Designing an antibody Fv against ribosomal protein eL30

The starting design is an antibody Fv modelled against the eukaryotic large ribosomal subunit protein eL30. Its structures and every verdict on binding are computed, not measured.

Target: MAPVKSQESINQKLALVIKSGKYTLGYKSTVKSLRQGKSKLIIIAANTPVLRKSELEYYAMLSKTKVYYFQGGNNELGTAVGKLFRVGVVSILEAGDSDILTTLA

Starting design: VH: QVQLQESGAELMKPGASVKLSCKTSGYTIKYHLTEWLKQRPGHGLEWVGEIVPHIDWIKYNEKFKGRATFTADTSSNMAYMQLSSLTTEDSAIYYCARLQVLPKYDDSYWGQGTSVTVSS VL: DIVMTQSPSSLSVSAGEKVTLSCKSSQSVNPFFIGFPTFAWYQQKPGQAPKLLIYGASNRASGVPDRFTGSGSGTDFTLTISSVQAEDLAVYYCQNNGNPPYTFGAGTKLELK

Structure prediction before any mutation:
């Protein structure tokens, strides 16, 4: 049975990506990873401005990359990826030991 | 009605450059994929690359990178492909198209093809 | 790049026969997060641009007759024409349209006996 997609479960899976995988944070680097075809999943904070969210969604559609909508704002996403600053979007390039790519399908 | 109209046949010499055009109607190229494809007898279809003008999305097949350049004039709904350093292997029919490669598209639309002949 | 291998390269059939064309990809064309196969079939008649027949492995494009059926997943795909008609004589190409570069098979030429 697929794991429950609770916010705590997603935070744990993200933490494992941070420890063992490859990722990038922020709008510019996420767009770059999408243009390069390296992104496997992007995670967008709930309070991302509408124009920026729409642009990220369009890039993801072109690169055929799944978009996950984080259930918290950029403060909460920043904390989930172990940072002291706000994070509006995360691009996951390699899951490492995390099952985040297989469970967020 | 979606239509793509390509420029006329080209007769070229090796080493030259050619610029092919594709005028679209029924949609605005600014916000949509324009694909370029090459077809030689015996070699089937090859994807040359694609462009979405409004976000500067440009992808080239590595086989053509450095020689193919995509541009667009969104005010006139014109897409262009320039191919440089031509050889006889570039002799082919070239298509512009909007392929069904995204969920929002329901069909593929092709230009009529532009014949390019490269001979010494 | 994903290599698309079509078989047979040509096929001679009588009108009314059922034919099956095969296409195998070197890698899965079901991208991990897309949820549908990024796979298409095209038909090309002499002197014409290719025409889309099937997208998403099994969905008929607009105006495509019911006798054309696409199926398959992963790396193995088929196009079936349940009762070949004279107008179906063409070259058929399969296409991977996942992440760029998009790649096509070499084609299967369908001829009438």
């Amino acid at each position: 049975m697929a794991p429950v997609k609770s916010q705590e479960s997603i935070n744990q899976k993200l933490a494992l990506v941070i420890k063992s995988g490859k990722y990038t944070l922020g709008y510019k680097s996420t767009v770059k990873s999408l243009r390069q075809g390296k992104s496997k999943l992007i995670i967008i904070a709930a309070n991302t401005p509408v124009l920026r969210k729409s642009e990220l969604e369009y890039y993801a559609m072109l690169s055929k990359t799944k978009v996950y909508y984080f259930q918290g704002g950029n403060n909460e996403l920043g904390t989930a990826v172990g940072k002291l600053f706000r994070v509006g979007v995360v691009s996951i390039l390699e899951a490492g030991d995390s099952d985040i790519l297989t469970t967020l399908a | 009605q979606v239509q793509l109209q390509e420029s006329g046949a080209e007769l070229m010499k090796p080493g030259a450059s050619v610029k092919l055009s594709c005028k679209t109607s029924g949609y605005t190229i600014k916000y949509h994929l324009t694909e370029w494809l090459k077809q030689r007898p015996g070699h089937g279809l090859e994807w040359v690359g694609e462009i979405v003008p409004h976000i500067d999305w440009i992808k080239y097949n590595e086989k053509f990178k450095g020689r193919a350049t995509f541009t667009a004039d969104t005010s006139s709904n014109m897409a262009y492909m320039q191919l440089s350093s031509l050889t006889t292997e570039d002799s082919a029919i070239y298509y512009c198209a909007r392929l069904q490669v995204l969920p929002k598209y329901d069909d593929s639309y092709w230009g009529q093809g532009t014949s390019v002949t490269v001979s010494s | 790049d994903i290599v698309m291998t079509q078989s047979p390269s040509s096929l001679s059939v009588s009108a009314g026969e059922k034919v099956t064309l095969s296409c195998k990809s070197s890698q899965s064309v079901n991208p991990f997060f897309i949820g549908f196969p990024t796979f298409a079939w095209y038909q090309q008649k002499p002197g014409q641009a290719p025409k889309l027949l099937i997208y998403g492995a099994s969905n008929r494009a607009s105006g495509v007759p019911d006798r054309f059926t696409g199926s398959g997943s992963g790396t193995d795909f088929t196009l079936t024409i349940s009762s070949v008609q004279a107008e179906d004589l063409a070259v058929y190409y399969c296409q991977n349209n996942g992440n760029p570069p998009y790649t096509f098979g070499a084609g299967t030429k369908l001829e009438l006996k």

Numbering runs sequentially along each chain. Antibody residues carry VH or VL, and all others belong to the target.

The VH loops gather around a helical patch formed by Tyr58, Tyr59, Met61 and Leu62, with CDR-H2 also reaching Arg35. CDR-H3 and CDR-L3 hydrogen-bond to Lys64 in the adjoining loop, while CDR-L1 rests against Lys64, Lys66 and the target's C-terminal end. Each candidate is compared with the baseline, the best design so far.

Q: Suppose VH Trp57 to Lys were present. Would predicted binding be poorer?

A: Yes, poorer. This CDR-H2 tryptophan lies against Tyr59, Leu62 and Ser63, and the lysine variant cannot be placed reliably. A thin, charged chain probably covers that surface less well than a broad ring.

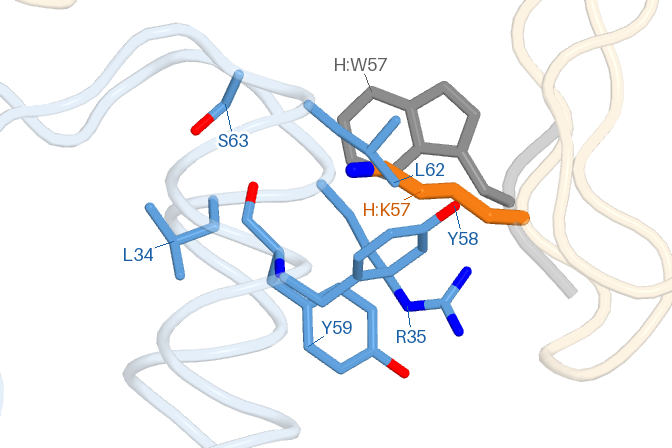
VH Trp57 to Lys overlaid on the baseline pose near Tyr59, Leu62 and Ser63, with the old side chain gray, the new one orange and target residues blue. Throughout, dashed lines are the polar contacts of just the one model drawn; a bond that most other predictions lack is treated as absent in the text.

Q: Does modelled binding survive VH His54 to Arg with VH Ile55 to Val?

A: Yes, and it improves, making this the baseline. In CDR-H2, VH Arg54 trades histidine's packing on Tyr58 for a salt bridge with Glu55. VH Val55 still touches Tyr58 and Tyr59 but gives up Leu62 and a backbone hydrogen bond to Tyr59. VH Trp57 also loses Tyr59. The charge pair plausibly outweighs these losses, though neither substitution is tested alone.

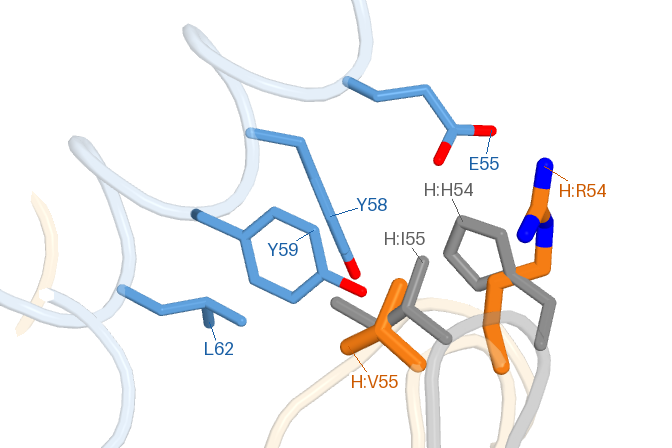
VH His54 to Arg and VH Ile55 to Val beside Glu55, Tyr58, Tyr59 and Leu62.

Q: Would VL Pro37 to Leu be preferred over the baseline?

A: No, neither is predicted to bind better, so proline stays. Neither residue at this CDR-L1 position keeps steady contact with the target.

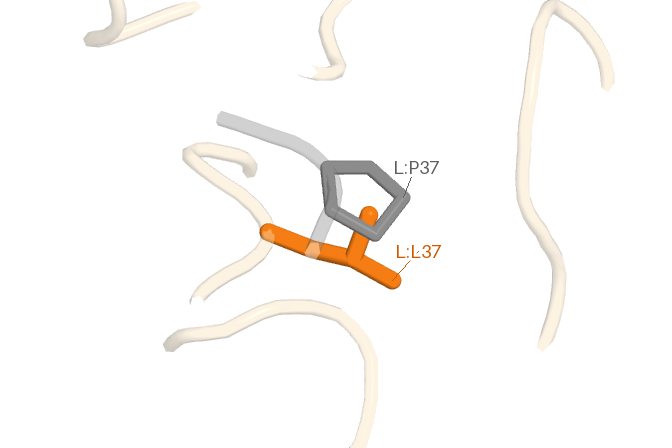
VL Pro37 to Leu, with no target residue close enough to draw.

Q: Gain, loss or no change from VH Val101 to Leu with VL Pro37 to Leu?

A: A large predicted loss. The CDR-H3 valine only grazes Lys64, yet the candidate has no dependable pose. Since the VL substitution is neutral alone, suspicion falls on VH Leu101, which may be too bulky here.

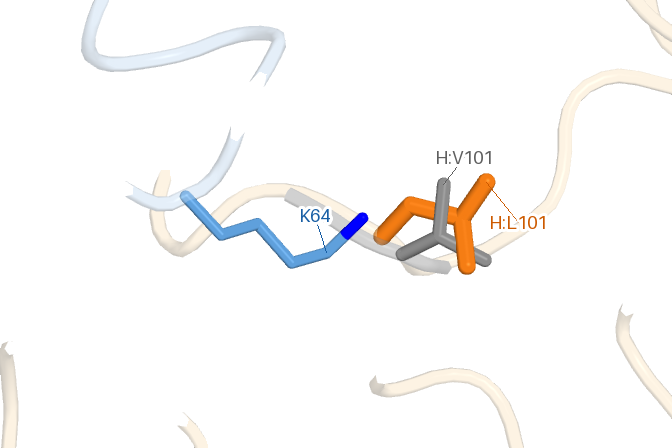
VH Val101 to Leu near Lys64, overlaid on the baseline pose.

Q: Does VH Lys104 to Glu give better affinity than the baseline has?

A: No, predicted affinity is poorer. Both side chains pack against Met61 from CDR-H3, so the contacts leave the drop unexplained.

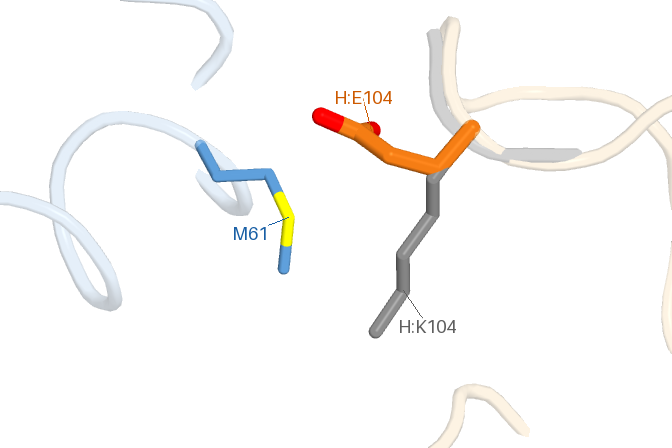
VH Lys104 to Glu beside Met61.

Q: After VH Trp57 to Phe and VH Val101 to Asp, how well does the Fv bind?

A: Far less well, by prediction. The baseline tryptophan covers Arg35, Leu62 and Ser63, whereas this candidate finds no convincing placement. A smaller ring, a new charge near Lys64, or both could be responsible.

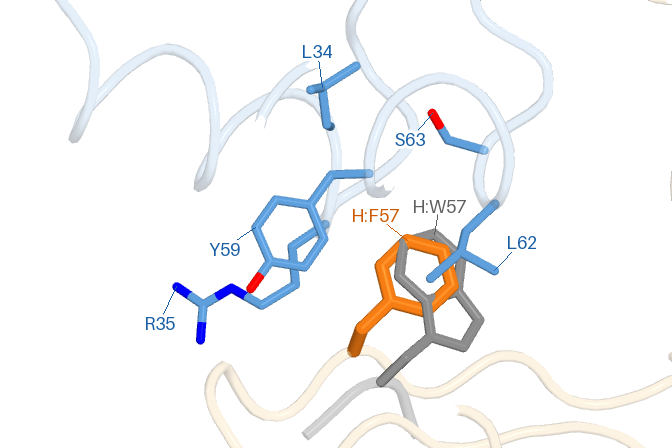
VH Trp57 to Phe near Arg35, Tyr59, Leu62 and Ser63.

Q: Suppose VL Phe33 to Glu and VL Ile34 to Glu were present. Would binding suffer?

A: Yes, it is predicted to be much poorer. The original CDR-L1 residues pack against Lys66 and Lys64 respectively, and with glutamates the pose becomes uncertain. Lysine has a long hydrocarbon stem, and nonpolar contact may matter more here than opposite charge.

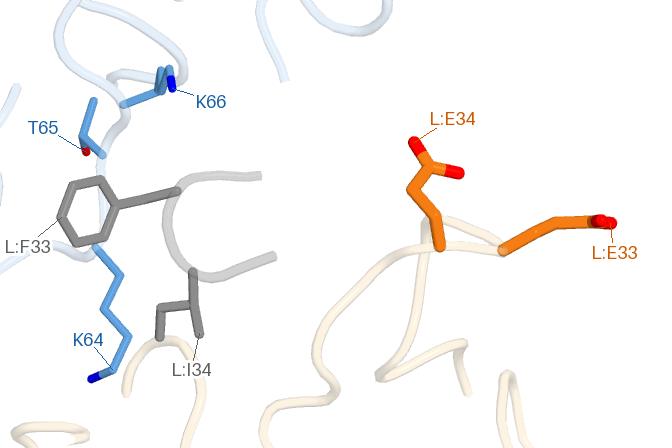
VL Phe33 to Glu and VL Ile34 to Glu near Lys64 and Lys66, overlaid on the baseline pose.

Q: Does binding survive VH Tyr31 to Ile with VH Lys104 to Leu intact?

A: No, it weakens in the model. The baseline has a backbone hydrogen bond between VH Tyr31 in CDR-H1 and Tyr58, and VH Lys104 touches Met61. The candidate yields no trustworthy arrangement, and the blame cannot be divided.

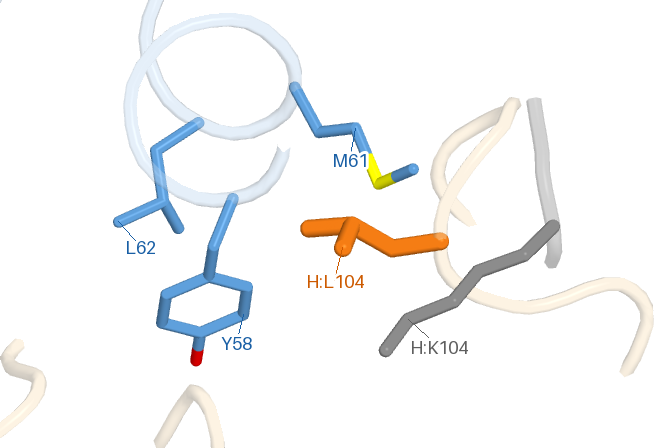
VH Lys104 to Leu near Tyr58, Met61 and Leu62.

Q: Would VH Val101 to Lys be preferred for engaging the target?

A: No, the baseline is predicted to bind far better. Valine's light touch on Lys64 gives way to an unresolved pose. Repulsion may contribute, but the poor leucine and aspartate candidates suggest a broader need for valine's compact shape.

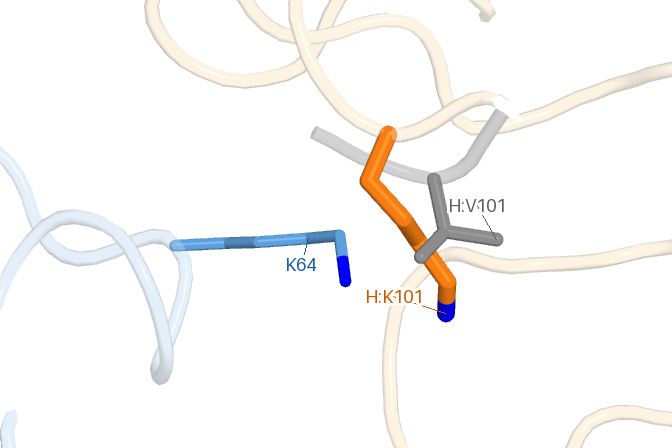
VH Val101 to Lys near Lys64, overlaid on the baseline pose.

Q: Gain, loss or no change from VH Val52 to Glu with VH Trp57 to Ile?

A: A large computed loss, with no clear docking position. The CDR-H2 valine sits on Tyr58 and Leu62, where burying a charge is likely costly, and isoleucine lacks tryptophan's reach from Arg35 to Ser63. Either could do the damage.

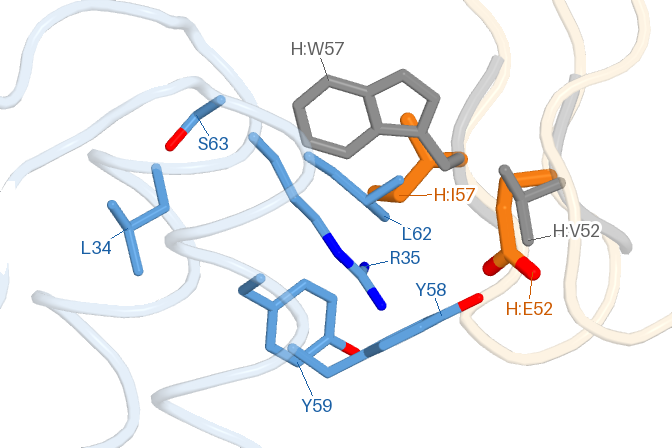
VH Val52 to Glu and VH Trp57 to Ile near Arg35, Tyr58 and Leu62, overlaid on the baseline pose.

Q: Does VH Lys30 to Thr give better affinity?

A: No, predicted affinity is about equal, and lysine stays. This CDR-H1 position has no lasting target contact in either form.

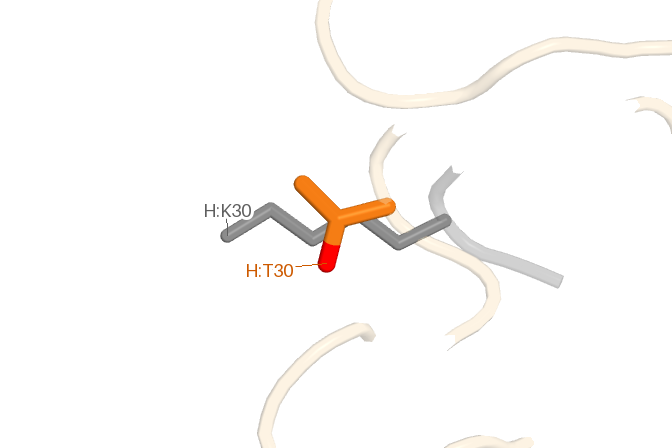
VH Lys30 to Thr, with no target residue within drawing range.

Q: After VH Val101 to Glu and VH Leu102 to Ile, how well does the Fv bind?

A: Much less well, the model suggests, and its placement is unclear. Glutamate could in principle pair with Lys64, but again valine is displaced. Isoleucine's different branching may also disturb the packing of VH Leu102 on Met61 and Leu62.

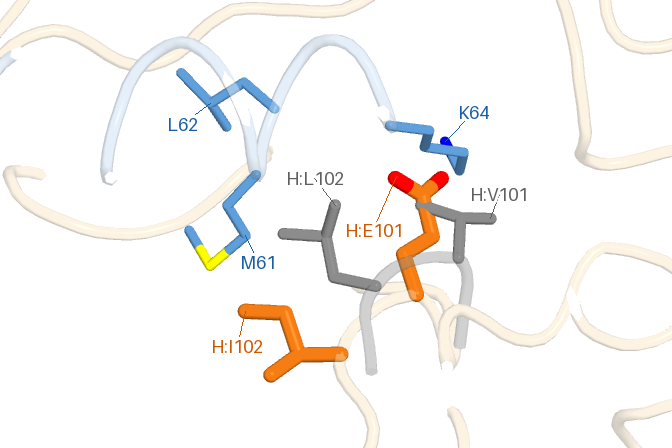
VH Val101 to Glu and VH Leu102 to Ile near Met61, Leu62 and Lys64, overlaid on the baseline pose.

Q: Suppose VH Pro53 to Thr were present. Would the Fv become a poorer binder?

A: No, a far better one by prediction, and it becomes the baseline. Neither residue steadily touches the target, but the CDR-H2 neighbours change. VH Arg54 gains a hydrogen bond to Ser54 and packing on Tyr58, and VH Asp56 gains a salt bridge with Arg35. Hydrogen bonds from the VH Val55 backbone to Arg35 and from VL Tyr102 to Lys64 disappear. Removing proline's rigid ring probably lets the loop settle more favorably.

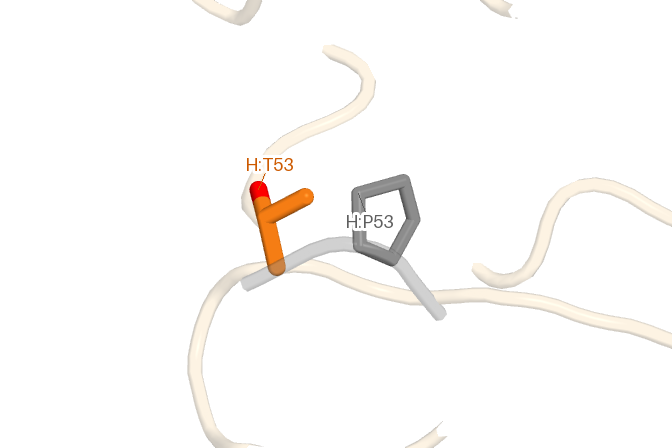
VH Pro53 to Thr, with no target residue near enough to show.

Q: Does binding survive VL Phe32 to Tyr intact?

A: No, it is predicted to weaken sharply. By now this CDR-L1 phenylalanine has no steady target contact, while tyrosine packs on Lys64 and forms a backbone-to-backbone hydrogen bond with Val67. However, the pose shifts: VH Arg54 loses Ser54, and VH Asp56 loses its Arg35 salt bridge and its backbone bond to Tyr59. The local gain seems to come at CDR-H2's expense.

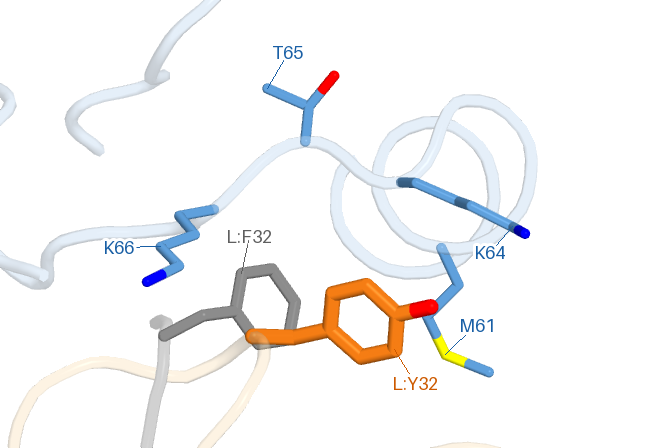
VL Phe32 to Tyr near Lys64 and Lys66, with the old binder laid onto the new pose.

Q: Would VH Tyr31 to Ser with VH Leu33 to Met be preferred over the baseline?

A: No, the baseline has much better predicted binding. In CDR-H1, serine keeps the backbone hydrogen bond to Tyr58, but methionine only brushes Leu62, where leucine packed. The Fv moves, costing VH Asp56 its Arg35 salt bridge and Tyr59 bond, and VH Trp57 its Arg35 contact. Either substitution might drive the shift.

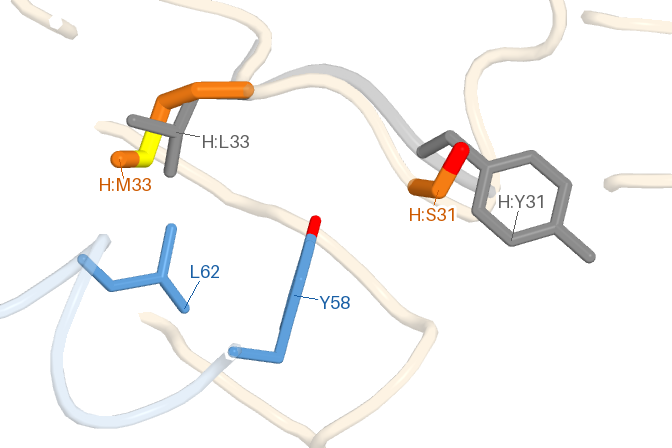
VH Tyr31 to Ser and VH Leu33 to Met beside Tyr58 and Leu62.

The best design overall carries VH Pro53 to Thr, VH His54 to Arg and VH Ile55 to Val. It is predicted to bind far better than the start, with moderate confidence in the modelled interface.

Final design: VH: QVQLQESGAELMKPGASVKLSCKTSGYTIKYHLTEWLKQRPGHGLEWVGEIVTRVDWIKYNEKFKGRATFTADTSSNMAYMQLSSLTTEDSAIYYCARLQVLPKYDDSYWGQGTSVTVSS VL: DIVMTQSPSSLSVSAGEKVTLSCKSSQSVNPFFIGFPTFAWYQQKPGQAPKLLIYGASNRASGVPDRFTGSGSGTDFTLTISSVQAEDLAVYYCQNNGNPPYTFGAGTKLELK

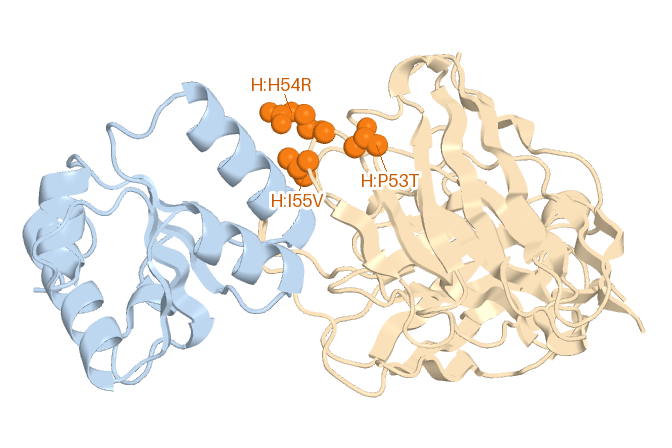
The final complex, with the target pale blue, the Fv pale orange and side chains that differ from the start as orange spheres.

The predictions favor nonpolar cover over Tyr58, Tyr59, Met61 and Leu62, supplied by VH Leu33, VH Val52, VH Val55, VH Leu102 and the broad ring of VH Trp57. Around it they favor matched charges, VH Arg54 with Glu55 and VH Asp56 with Arg35, supported by threonine rather than proline at VH position 53. They also favor keeping compact VH Val101, whose backbone bonds to Lys64, along with VH Lys104 against Met61 and VL Phe33 against Lys66. They disfavor shrinking VH Trp57, replacing nonpolar residues with acids near the target's lysines, and adding contacts that pull CDR-H2 from its partners.